Substitutions in a nanobody directed at a Pseudomonas protein-glutamate methylesterase

Target sequence, possibly a single domain of the enzyme: MVVIGTSSGGLVALREMFGAMPEDFNAPIAITMHIGDRSLLPELLSTASPFPARFAKEGDLLIPGAVLIAPPGSHLLIGNGVVHLGHGAKENYCRPAIDPMFRSAAFSYRERAIAVLLTGELDDGTVGAQAVKSCGGVVVVQDPAEAESPSMPRSALDFFQVDHCLKLRAISPQLSELIRTSSERPNKNVS

Starting nanobody sequence: QVQLQESGGGLVQAGGSLRLSCAASGRTFSIRLVGWFRQAPGKEREFVATVLWKSGITVYADFVKGRFTLSRDNAKNMVYLQMNSLKPEDTAVYYCGAGVGPFAGITEEFYDYWGQGTQVTVSS

The site comprised strand and loop residues within target segments P52–R54, K57–L68 and N80–V82. Initially, binder F103 in CDR3 lay against target P52, R54, A66 and L68, while binder A104 and I106 formed backbone hydrogen bonds with target L61 and G59, respectively. Numbering is sequential along each chain, not by an antibody scheme. All structures and effects were computed, not measured experimentally. Each candidate was made from and compared with the best design so far, the incumbent.

With L33Q and F103W, the binder's predicted hold on the target was essentially unchanged. Binder W103 kept the phenylalanine's contacts and extended to target A53. Q33 in CDR1 grazed target L61, while binder L52 lost its packing on target I63. Neither substitution was retained.

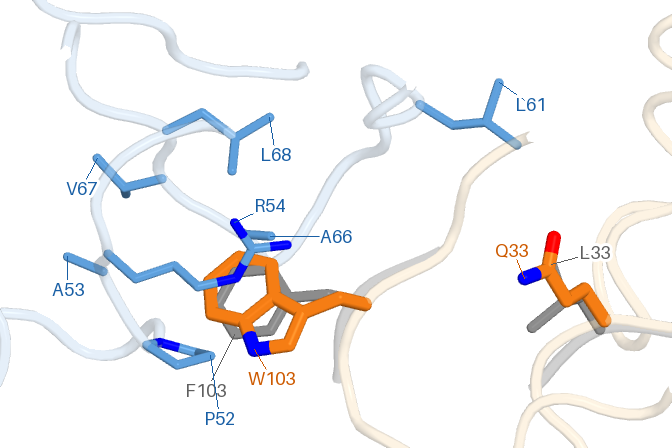
L33Q and F103W near target P52, A53, R54 and L61, with old side chains gray, new ones orange and target residues blue. In every panel, a dashed line is a polar contact in that particular model; only those that persist from model to model count as bonds in the text.

Introduced together, P102F and F103V were a major setback for predicted binding. Binder P102 and F103 had both rested on target P52, and the variant could not be placed reliably. Valine may have been too short to span the ring's patch, although P102F could also have contributed.

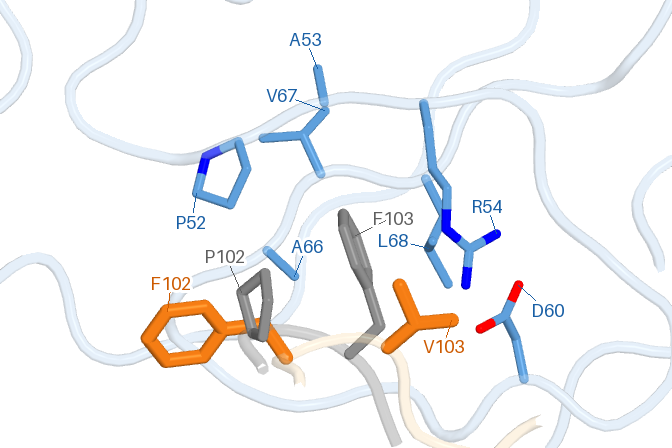
P102F and F103V laid onto the earlier design's pose, near target P52, R54, A66 and L68.

F103M alone was predicted to strongly disfavor complex formation. No dependable pose emerged. Methionine is hydrophobic but flexible, so the result suggested that this patch needed the broad, rigid face of a ring.

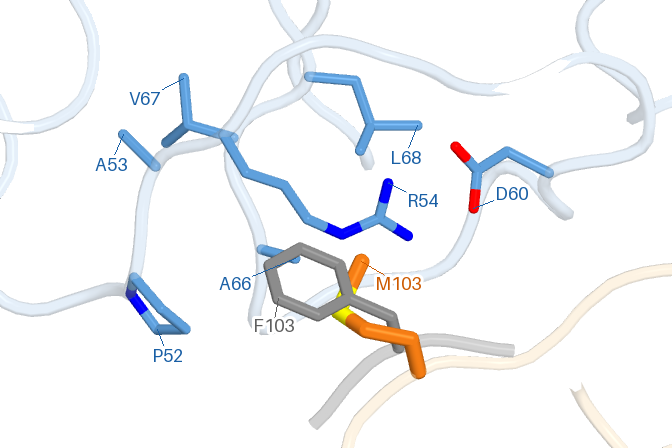
F103M near target P52, R54, A66 and L68.

By the model's reckoning, the P102R/F103W variant was about as good a binder as the incumbent. Binder R102 packed on target P52 as proline had, and W103 again added target A53. The starting design remained the incumbent.

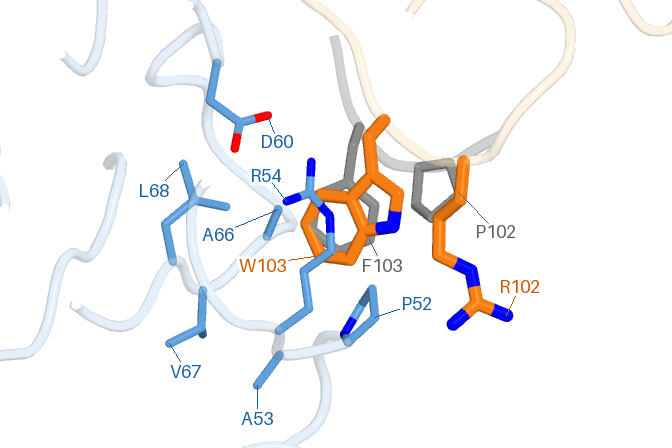
P102R and F103W near target P52, A53, R54 and L68.

Following F103D and A104W, the target was expected to be bound far worse, and the pose was uncertain. Aspartate brought charge to a largely nonpolar patch, while tryptophan added bulk where binder A104 had sat against target L61. Either could have been responsible.

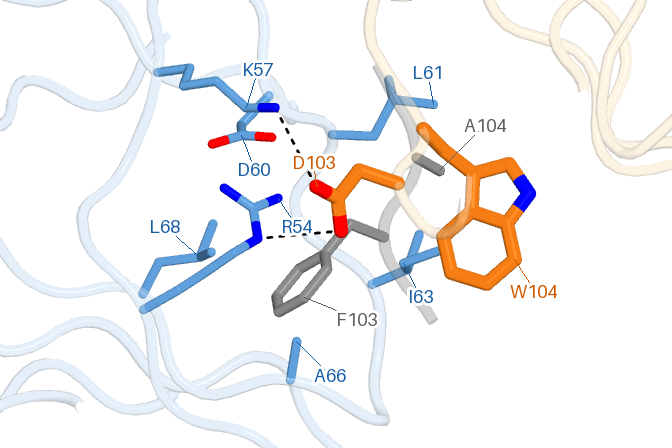
F103D and A104W near target R54, L61, A66 and L68.

With F110V, the modelled hold stayed about the same. Binder F110 had packed on target G59 and D60, whereas valine only brushed target R54, and binder I106 lost contact with target V82. These contacts appeared dispensable here, but the substitution was not kept.

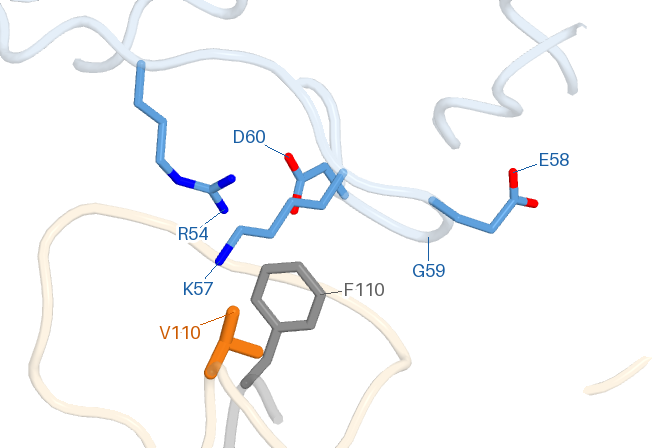
F110V near target R54, G59 and D60.

The pair F103Y and G105A was a severe setback for computed binding. The model found no convincing placement. Tyrosine kept a ring but added a hydroxyl, and alanine added a methyl where binder G105 had skimmed target G59–L61. Either a poorly accommodated hydroxyl or a strained loop was plausible.

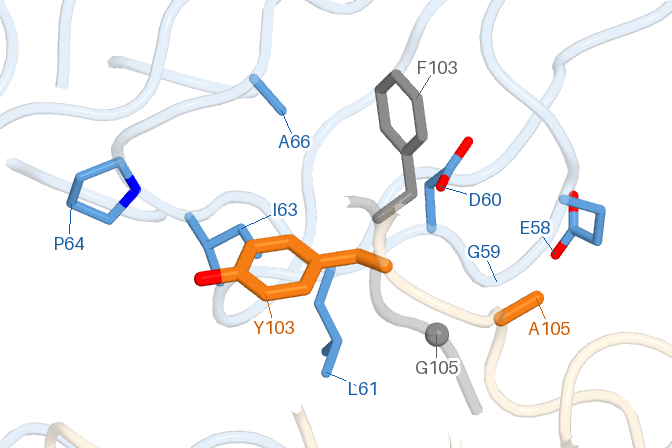
F103Y and G105A laid onto the earlier design's pose, near target G59, D60, L61 and A66.

L33Q alone likely favored complex formation, according to the model, and became the incumbent. Binder L33 had made no consistent target contact, and glutamine only grazed target L61, while binder L52 no longer packed on target I63. The contacts did not explain the gain.

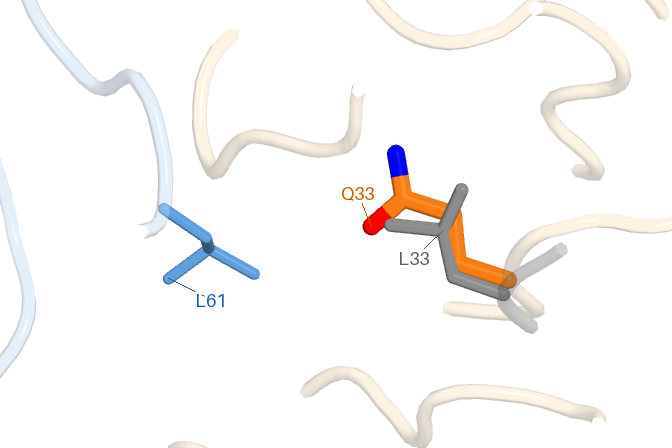
L33Q near target L61.

In the calculations, the A104M variant was a much weaker binder than the incumbent. The backbone hydrogen bond to target L61 survived, but side-chain packing shifted from L61 to target I63. Binder T107 gained a hydrogen bond to the target E58 backbone, evidently without compensating. A long side chain may have fitted poorly beside the paired backbones.

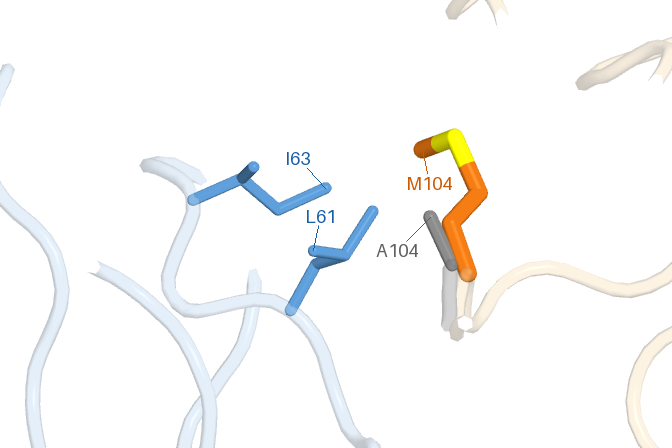
A104M near target L61 and I63.

Following F103W and G105N, the target was predicted to be bound better, and both were carried forward. Where glycine had made only light contact, binder N105 packed on target G59 and D60 and hydrogen-bonded to D60 and the target E58 backbone. W103 again reached target A53. In CDR2, binder T50, L52 and I57 gained packing on target L61, I63 and P64, respectively, while binder I106 left target L61 and F110 left target G59 and D60. The earlier L33Q/F103W candidate lacked only N105 and had merely matched the start, which pointed to the asparagine, whose amide suits this acidic loop, as the source of the gain.

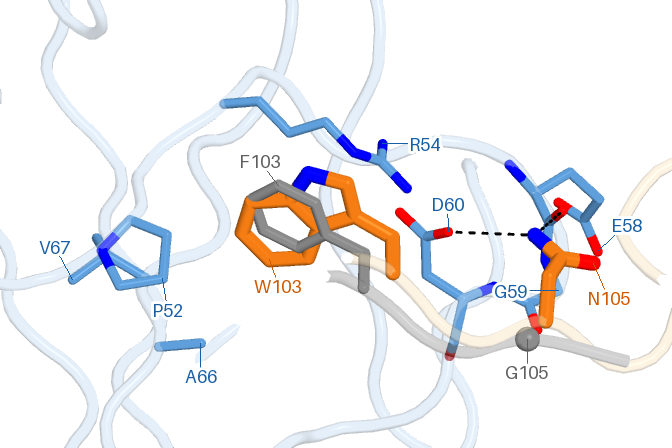
F103W and G105N near target P52, R54, E58, G59 and D60.

With N105A and I106T, the predicted hold loosened greatly. No reliable complex was obtained. Alanine lacked the hydrogen-bonding amide, and threonine offered less nonpolar surface where binder I106 had packed on target G59 and V82. Their effects could not be separated.

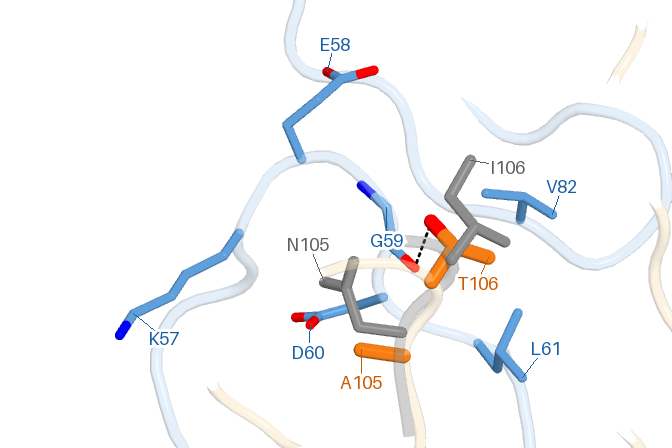
N105A and I106T near target E58, G59, D60 and V82.

Introduced into this binder, A104S and N105G were a large setback for modelled binding. Binder S104 kept its backbone bond and packing with target L61 but lost alanine's contact with target I63. Glycine gave up the hydrogen bonds to target E58 and D60. Binder I106 and F110 regained earlier contacts, while T50, I57 and V59 lost packing. The missing amide probably mattered, although serine may have added to the cost.

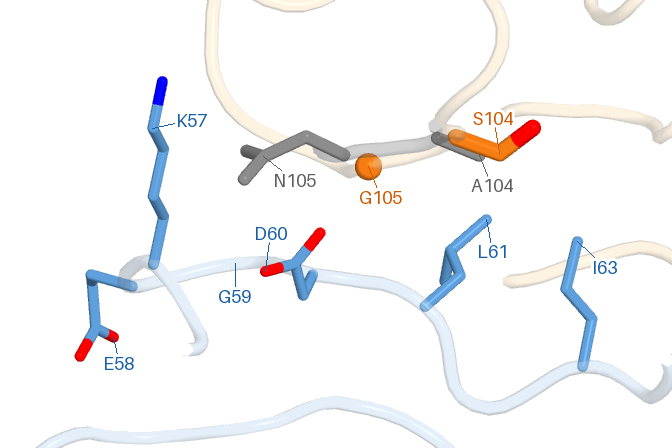
A104S and N105G near target E58, D60, L61 and I63.

N105W was expected to disfavor complex formation heavily. Its pose could not be established. The indole was presumably too bulky for the place beside target E58–D60 that glycine and asparagine had occupied, and unable to reproduce the amide's bonds.

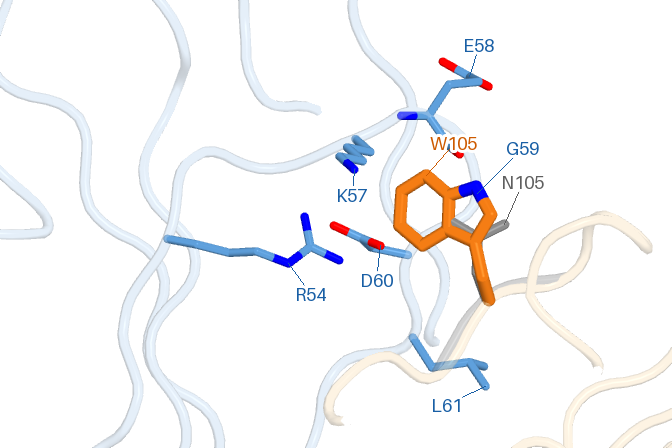
N105W laid onto the earlier design's pose, near target E58, G59 and D60.

By the model's reckoning, the L52S/P102R variant was a stronger binder, and it became the incumbent. Binder R102 packed on target P52, whereas proline had by now only brushed target I63. Binder S52 largely withdrew from target L61 and I63. Binder I57 shifted from target P64 to I63, V59 gained target G81, and I106 lost target V82. The smaller serine may have let CDR2 resettle, but neither substitution was tested alone.

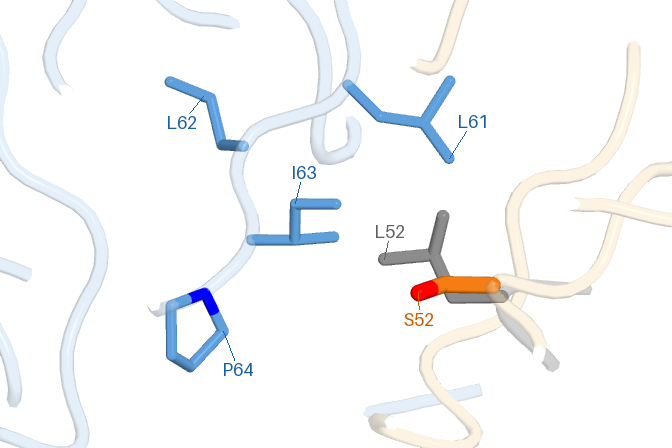
L52S near target L61 and I63.

Following F110V in this new background, the target was predicted to be bound worse. Binder F110 had only skimmed target R54 and K57, and valine made no lasting contact. So small a change hardly explained the loss, and the ring may instead have supported CDR3 in this arrangement.

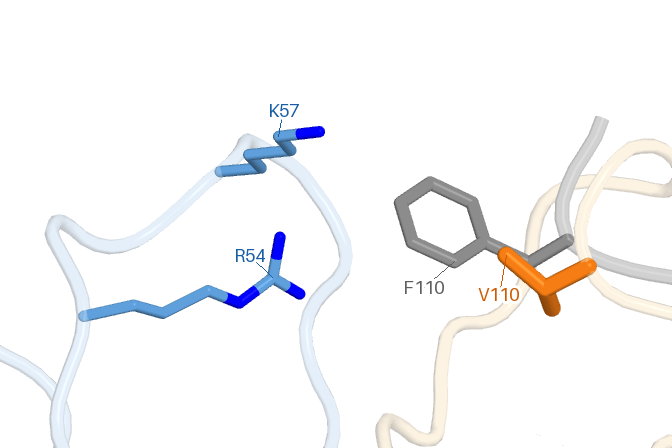
F110V near target R54 and K57.

With I57M and W103M, the computed hold loosened sharply. Binder M57 kept target I63 and added target L62. M103 contacted target R54 and K57 but abandoned P52, A53, A66 and L68, while binder R102 lost target P52 and V59 lost target G81. Given the earlier F103M result, loss of the ring was the likelier cause, although I57M was not isolated.

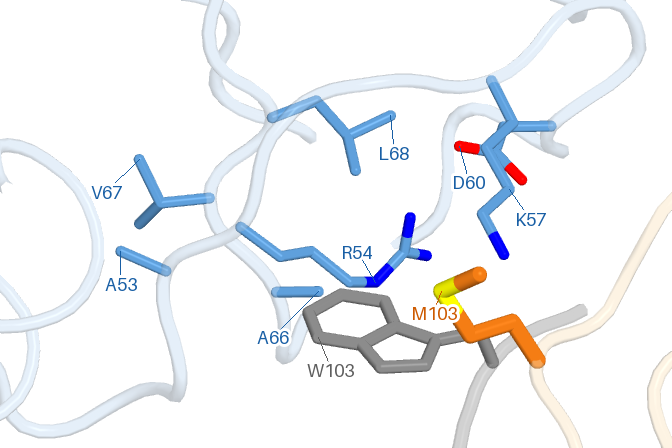
W103M near target A53, R54, K57, A66 and L68.

The best design overall carried L33Q, L52S, P102R, F103W and G105N. It had a confidently modelled interface and was predicted to bind far better than the starting nanobody.

Final sequence: QVQLQESGGGLVQAGGSLRLSCAASGRTFSIRQVGWFRQAPGKEREFVATVSWKSGITVYADFVKGRFTLSRDNAKNMVYLQMNSLKPEDTAVYYCGAGVGRWANITEEFYDYWGQGTQVTVSS

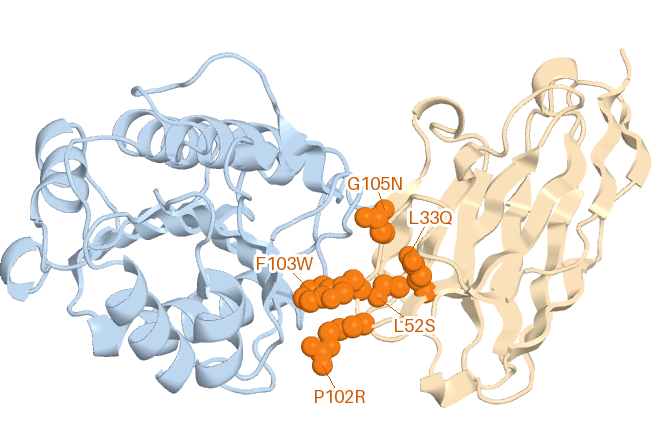
The final complex, with the target pale blue, the binder pale orange and side chains differing from the start as orange spheres.

Overall, the predictions favored an interface carried by binder CDR3. Position 103 needed phenylalanine or tryptophan over target P52, R54, A66 and L68. Alanine suited 104, whose backbone paired with target L61, and asparagine suited 105, bonding to target E58 and D60. Binder I106 supplied a backbone bond to target G59, and T50, I57 and V59 added packing around target L61, I63, G81 and V82. Binder Q33, the S52/R102 pair and, in the final setting, F110 were also favored, for less evident reasons. The predictions argued against methionine at 103 or 104 and tryptophan at 105. Valine, aspartate or tyrosine at 103, serine or tryptophan at 104, alanine at 105, threonine at 106, phenylalanine at 102 and methionine at 57 appeared only in unfavorable pairs, and so remained suspect without being individually excluded.